Designing a minibinder for a DUF86 domain-containing protein

The target is a DUF86 domain-containing protein from Thermoproteaceae.

Target sequence: MGKIESLISLVKRNVETLDGLVKRHGARGIVEDYVLLNAALHLMQVAIQALIDAASRLAAEAGAEPPAKYSDIPRALAQLGVLEADEAALLRRTIGFRNVVVHGYGALDLGLVTEILDRGLYWDLLKLASRIYAGAVKRGIDP

Starting binder sequence: MSEKEKEELKKELKKLEKEFDEYFDMFDELFELAEKLKKKGDDPGPDDGDEIEERIEELLQKMVKLLMKLIALEAELKQ

Here is the predicted structure of the unmutated complex.
Amino acid sequence: MGKIESLISLVKRNVETLDGLVKRHGARGIVEDYVLLNAALHLMQVAIQALIDAASRLAAEAGAEPPAKYSDIPRALAQLGVLEADEAALLRRTIGFRNVVVHGYGALDLGLVTEILDRGLYWDLLKLASRIYAGAVKRGIDP
Amino acid sequence: MSEKEKEELKKELKKLEKEFDEYFDMFDELFELAEKLKKKGDDPGPDDGDEIEERIEELLQKMVKLLMKLIALEAELKQ
């Protein structure tokens, strides 16, 4: 299994595990239980990091200049044609959320987490992962 | 929802996305600077460090508010 494919598998595992928690407890049940909240945040953080790593690897192997900052990765993938403009914007927002979780936990609004869980927005991570995988295959880069 | 109403929501979505991108870029640049100074061993001093951390927190709070607005707006477009 190639490195990109391995990272995509990690995205899938964490997203599906998170969905299982949401189905069992509901978004409110997760947010109101400190242990479940931190489990959900960790699952999202791992999935997002795996997604970022896969995106960065694809950009580098496709010949883009290695992005110096996480915020450059979505632009690089859009310029390569891997992501449409709306998908790149979604990836940018996804990285932004990860930055809040990792670097500004005090700024994190539980209402935001509730909306992400309740609306199933974490499935967007797997949608983006699929685009990255397809981009690698199309370009002859071993996923 | 009418096509006119959808078009107005799409315009608002683009406006909020641009605003988010601006805060995200500022956060990314400021955070990179803060990390760079730590690695050199050049502590910017207590007062300067506090200002950088306060600005970073401020940007994160603005990003959270925009994320909530974007989620609500996208949900409205999908109804």

All structures and binding effects here are computed predictions, with no experimental measurements behind them.

The first candidate makes the replacement D21→Y in the binder's first helix, where the aspartate rests against the target's R92 and forms a salt bridge with it. The predicted outcome for binding is no change. The tyrosine lies against target S71 and R92, and binder D25 picks up a salt bridge with target K69. These contacts may offset the lost charge pair. The starting design remains the best so far.

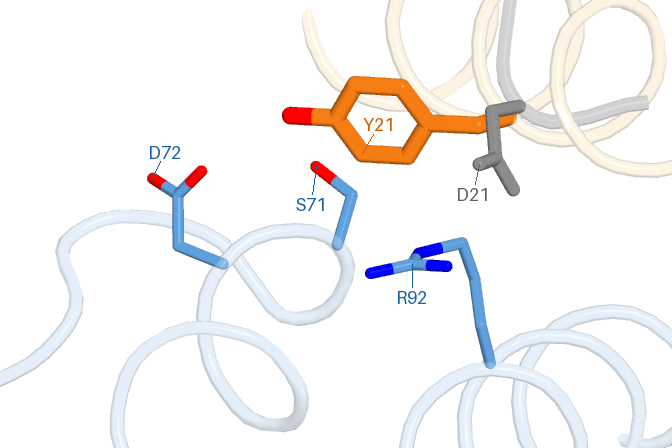
D21→Y near target S71, D72 and R92, with the old side chain in gray, the new one in orange and target residues in blue. Here and below, any dashes link polar atoms that lie close in one sampled model; the discussion ignores those that don't recur across predictions.

The next candidate carries E57→F in the second helix, where the glutamate only grazes target G104, G106 and A107. This variant is predicted to bind the target better. The phenylalanine settles onto G106 and A107, and binder V64 gains contact with target D109. Glycine and alanine offer no charged partner to a glutamate, but they leave a surface that a nonpolar side chain can cover, which probably explains the gain. E57→F is carried forward as the best design so far.

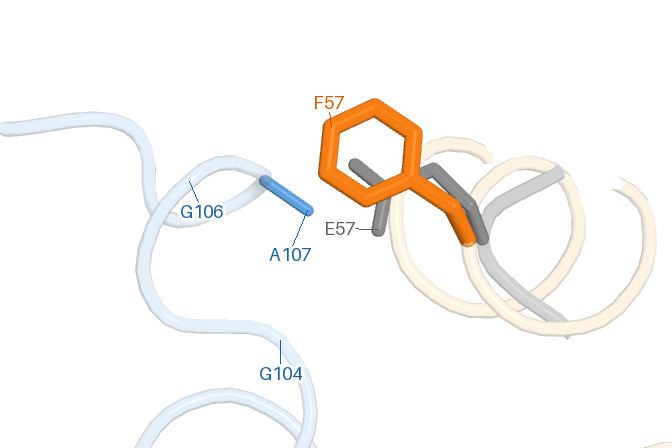
E57→F beside target G104, G106 and A107.

In the first helix, D28→S replaces an aspartate that touches target K69 and hydrogen bonds to S71, including its backbone. No effect on affinity is expected. The shorter serine scarcely reaches S71 and loses the hydrogen bonds, which suggests that they contribute little overall as aspartate makes them. The replacement is not kept.

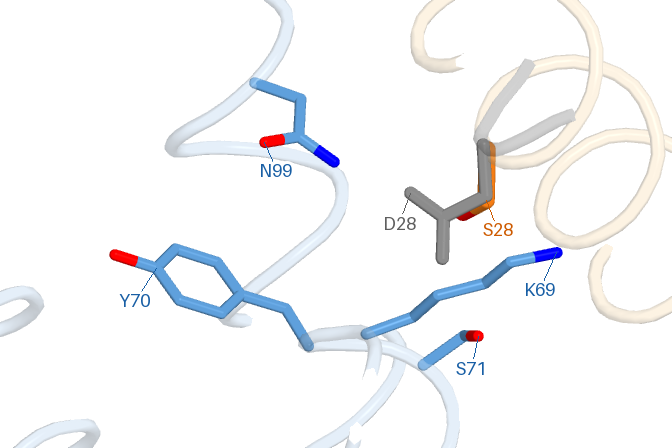
D28→S with target K69, Y70, S71 and N99.

The binder is next altered by F20→Y and E32→Q, both in the first helix. F20 lies against target R93, while E32 just brushes K69. The modelled grip on the target stays about as it was. Y20 contacts R92 and R93 and hydrogen bonds to the R92 backbone, and Q32 rests on K69, but binder D25 loses its salt bridge with R92. Tyrosine preserves the aromatic ring, which may be why it is tolerated. Neither replacement is retained.

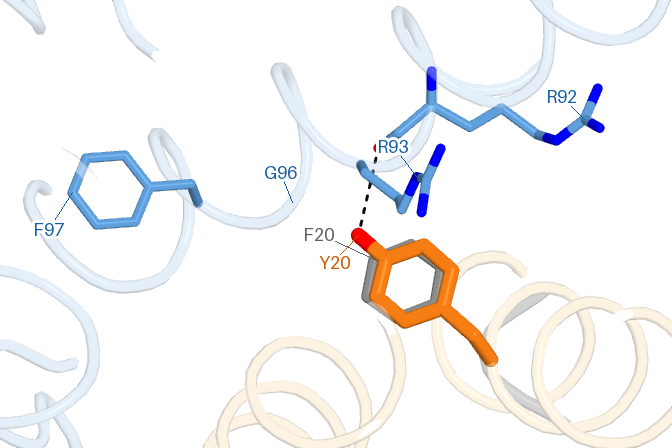
F20→Y among target R92, R93, G96 and F97.

Another change is made at the same position, F20→M, exchanging the ring against target R93 for a flexible chain. The predicted outcome is a large decline in binding. Methionine finds no stable contact with the target. The binder also loses the salt bridge from D25 to R92 and the hydrogen bond from D28 to the S71 backbone. The rigid ring may help seat this whole stretch of helix, and F20 stays.

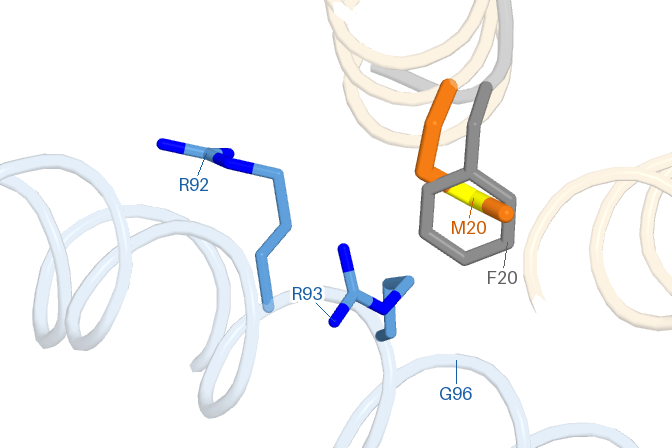
F20→M near target R92, R93 and G96.

The next candidate combines D25→E in the first helix with L67→F in the second. D25 pairs with target R92, and L67 nestles among R93, F97 and L112. The variant is predicted to bind worse. E25 gives up the salt bridge and only skims S71 and R75, while F67 keeps the leucine's partners and adds G96. The lost pairing or crowding by the larger ring could be responsible, but the two cannot be separated. Both are dropped.

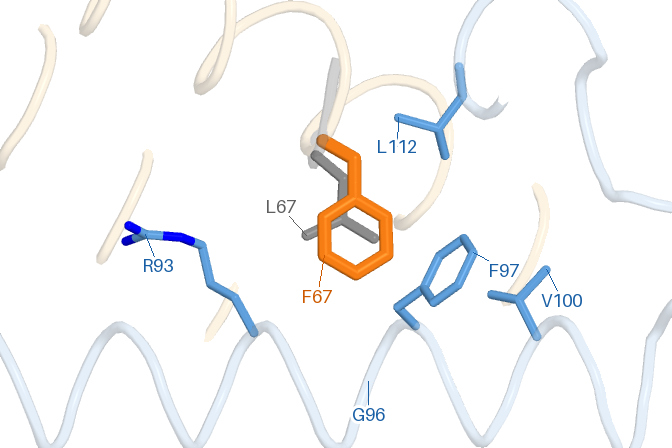
L67→F with target R93, G96, F97, V100 and L112.

F57→M and L60→D come together in the second helix. F57 covers target G106 and A107, and L60 lies against N99, V100 and H103. The predicted effect on affinity is strongly detrimental. No reliable bound arrangement emerges, so there are no new contacts to describe. Placing a charged aspartate against the nonpolar V100 is a plausible cause, although this candidate alone cannot assign the loss. The pair is discarded.

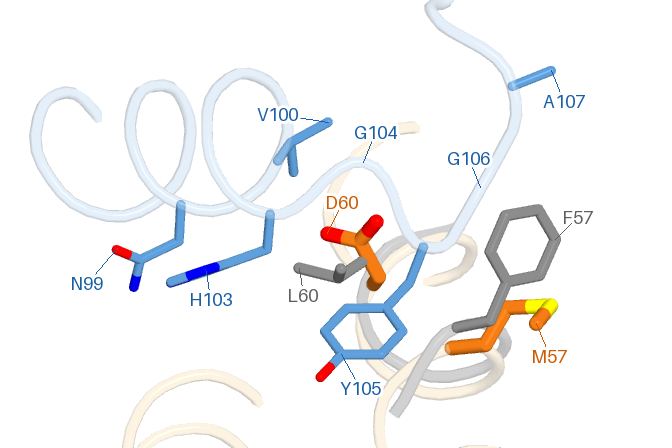
L60→D and F57→M along target N99, V100 and H103 through A107.

The first helix is altered by F20→H and F27→M. The original rings rest on target R93 and on N99 and H103, respectively. The computed grip is greatly loosened. H20 still touches R93, but M27 loses H103 and hardly meets N99. The D25 salt bridge with target R92 also disappears, as do contacts from binder Q61 to A107 and M68 to D109. A smaller, more polar ring at 20 and the missing ring at 27 may both contribute. Both phenylalanines stay.

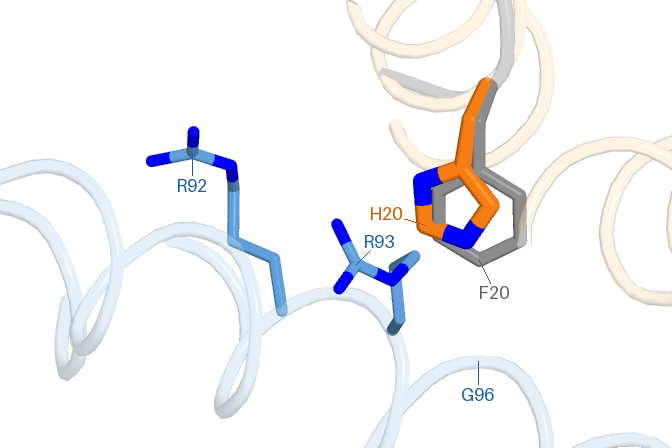
F20→H beside target R92, R93 and G96.

F57→M is now made alone, replacing the ring over target G106 and A107. The predicted outcome for binding is essentially no change. Methionine contacts G104 and A107, so this patch seems to accept a sizeable nonpolar side chain whether or not it is aromatic. This also points to L60→D as the likely source of the earlier paired loss. The best design so far keeps F57.

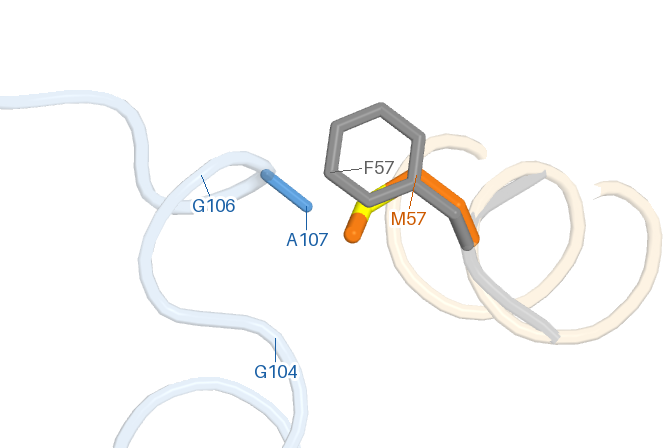
F57→M with target G104, G106 and A107.

The D25→N candidate removes the binder charge that pairs with target R92. It is predicted to bind about as well as the best design so far. Asparagine, similar in size to aspartate, hydrogen bonds to the same arginine, so a neutral polar contact appears sufficient here. The replacement is not carried forward.

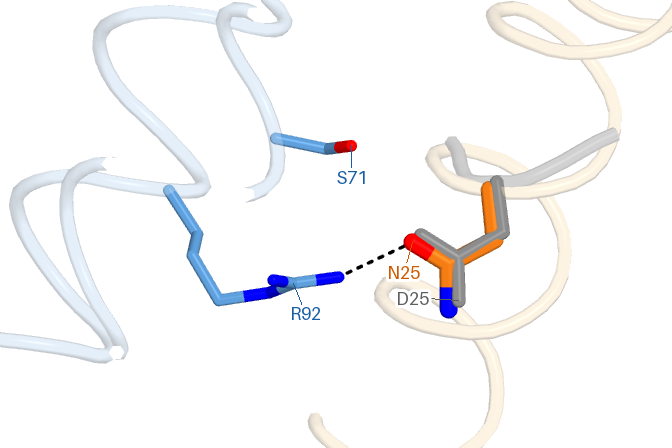
D25→N near target S71 and R92.

D28→Q is paired with L70→W in the binder's second helix. D28 touches target K69 and hydrogen bonds to S71, while L70 leans on R93. No net effect on affinity is expected. Q28 makes only glancing contact with K69, Y70, S71 and N99. W70 remains against R93, but binder E17 loses its salt bridge to that arginine. The larger side chains find no clear new foothold, which may explain the lack of gain, and neither is kept.

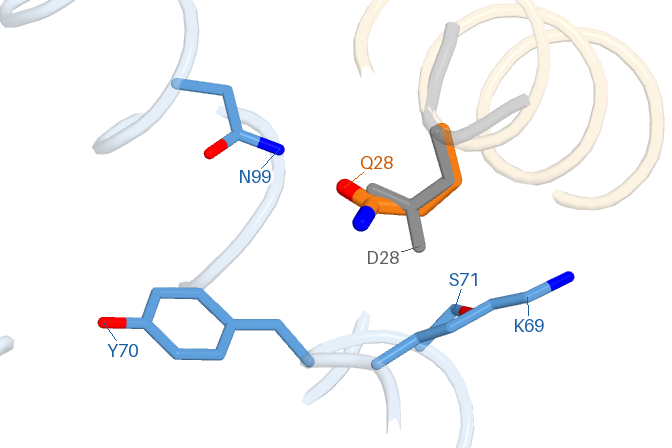
D28→Q with target K69, Y70, S71 and N99.

The binder is altered by E17→D and L70→M, on opposite helices around target R93. E17 forms a salt bridge with the arginine, and L70 presses against it. The predicted grip is about the same. D17 keeps the salt bridge and M70 keeps the packing, so these positions seem to tolerate changes in shape that preserve their chemistry. The best design so far is unchanged.

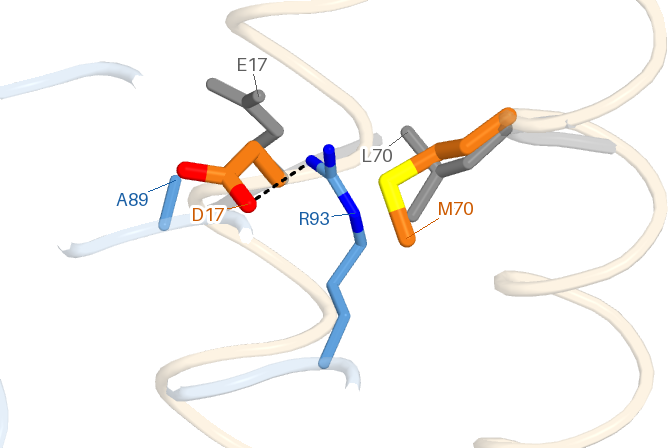
E17→D and L70→M beside target A89 and R93.

Two changes are made to the first helix, D21→A and D28→E. D21 contacts target R92 through packing and a salt bridge, and D28 meets K69 and hydrogen bonds to S71. The predicted outcome for binding is an improvement. E28 lies against K69 and S71, keeps the S71 hydrogen bonds and also bonds to the backbone of Y70. A21 still touches R92, although neither it nor D25 now forms a salt bridge there, and binder F20 gains contact with target G96.

Glutamate's extra reach may place its carboxylate better against the target backbone, and the helix-favoring alanine may let the binder sit closer. Neither replacement is tried alone, so the credit belongs to the pair. Both join F57 in the new best design so far.

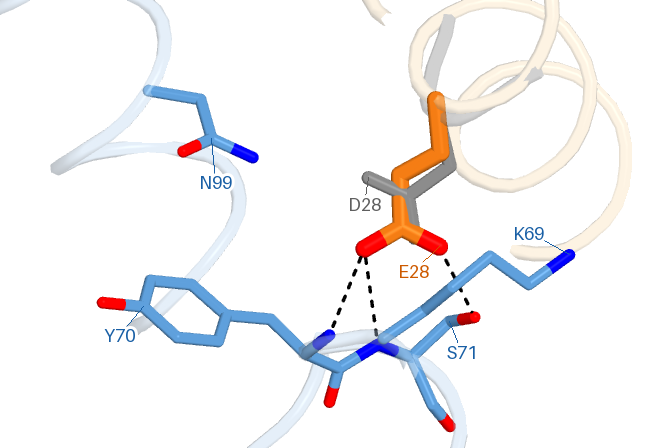
D28→E with target K69, Y70, S71 and N99.

The F24→L candidate changes a first-helix residue lying against target S71, R92 and I95. It is predicted to bind about as well. Leucine reaches the same residues, although binder A21 loses touch with R92 and E28 loses its bond to the Y70 backbone. Nonpolar bulk appears sufficient at 24, and the Y70 bond may not be essential by itself. F24 is retained.

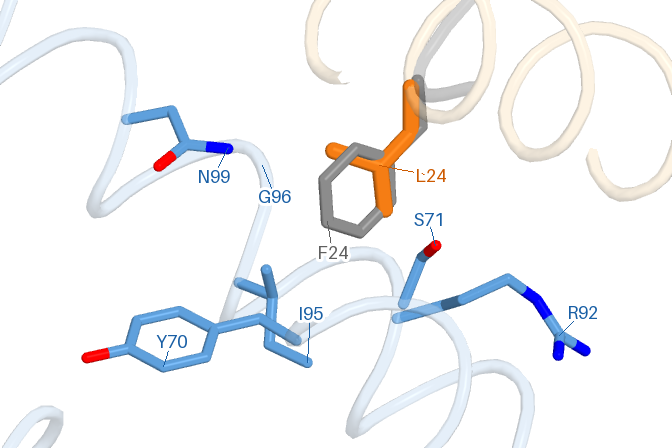
F24→L among target Y70, S71, R92, I95, G96 and N99.

Next come F31→L in the first helix and E74→D in the second. F31 rests on target H103, and E74 forms a salt bridge with R93. Little effect on affinity is expected. Both smaller side chains maintain those interactions, probably because one remains nonpolar and the other acidic. Neither is carried forward.

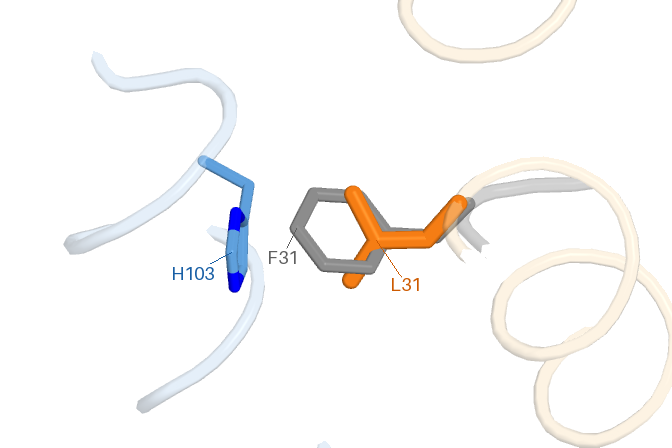
F31→L beside target H103.

The binder is altered by F20→L, at a ring that now contacts target R92, R93 and G96. Its predicted grip is loosened. Leucine holds on to R93 alone. Considered with the methionine, histidine and tyrosine variants, this suggests that the site needs a broad, six-membered aromatic ring to lie across the arginines and the glycine. F20 stays.

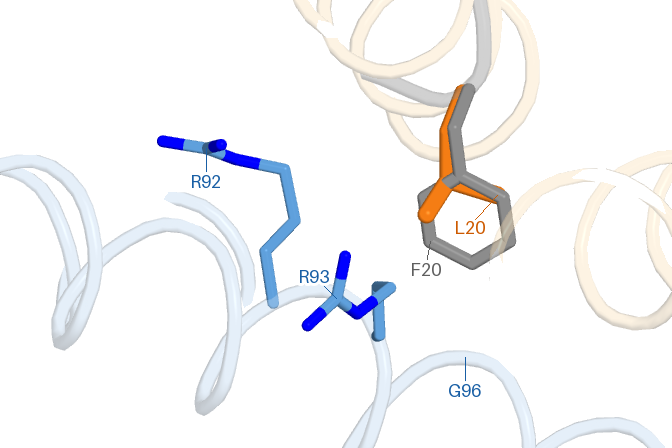
F20→L near target R92, R93 and G96.

The second helix receives L60→Q and M68→K. L60 sits against target V100, and M68 against D109, G111 and L112. The predicted outcome for binding is a decline. Q60 touches V100 and Y105. K68 forms a salt bridge with D109 and still meets L112 but loses G111, and binder Q61 loses contact with A107. The new charge pair may not repay the cost of putting polar groups against V100 and L112, though neither replacement can be singled out. Both are dropped.

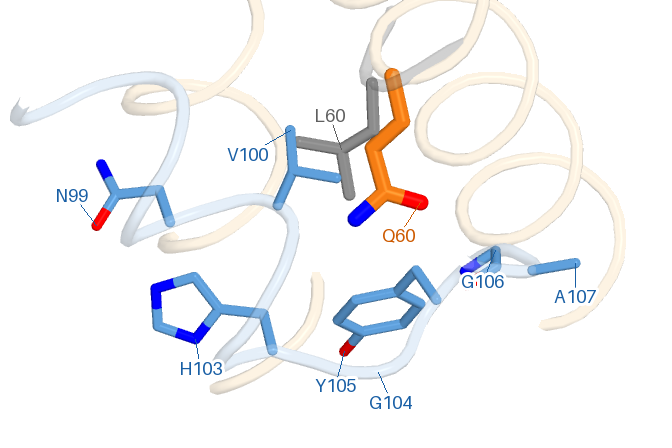
L60→Q along target N99, V100 and H103 through A107.

The best design overall carries D21→A, D28→E and E57→F. It is predicted to bind better than the starting design, and its interface is modelled with confidence.

Final binder sequence: MSEKEKEELKKELKKLEKEFAEYFDMFEELFELAEKLKKKGDDPGPDDGDEIEERIFELLQKMVKLLMKLIALEAELKQ

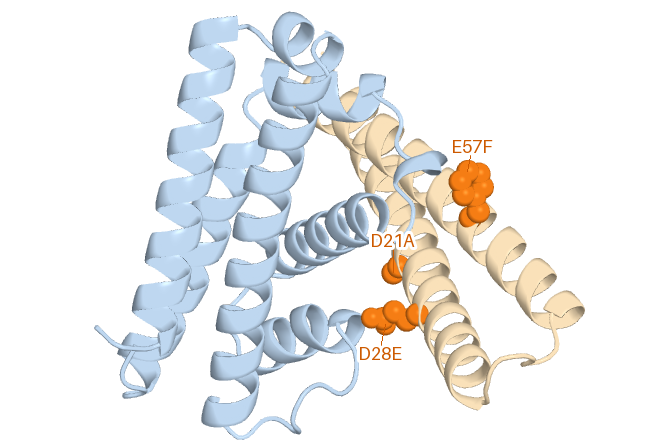
The final complex, with the target in pale blue, the binder in pale orange and the side chains that differ from the start as orange spheres.

The predictions favor a binder whose two helices present a largely nonpolar face to the target. The clearest requirement is at binder position 20, where phenylalanine, or possibly tyrosine, lies against target R92, R93 and G96. Position 57 benefits from phenylalanine or methionine near target A107, and position 60 is best left as leucine against V100. Positions 24 and 31 appear to accept either phenylalanine or leucine. F27 against target N99 and H103, and L67 and M68 around target L112, are worth keeping, although the evidence for each comes from paired replacements.

Among the polar contacts, the models favor glutamate at 28, hydrogen bonded to target Y70 and S71, in combination with alanine at 21. Acidic residues at 17 and 74 pair with target R93, and either aspartate or glutamate seems to serve, while salt bridges to R92 appear dispensable. The predictions argue against methionine or leucine at 20, and probably histidine too. They also argue against a charge at 60, and against trading nonpolar packing on the second helix for polar groups, even when a new salt bridge results.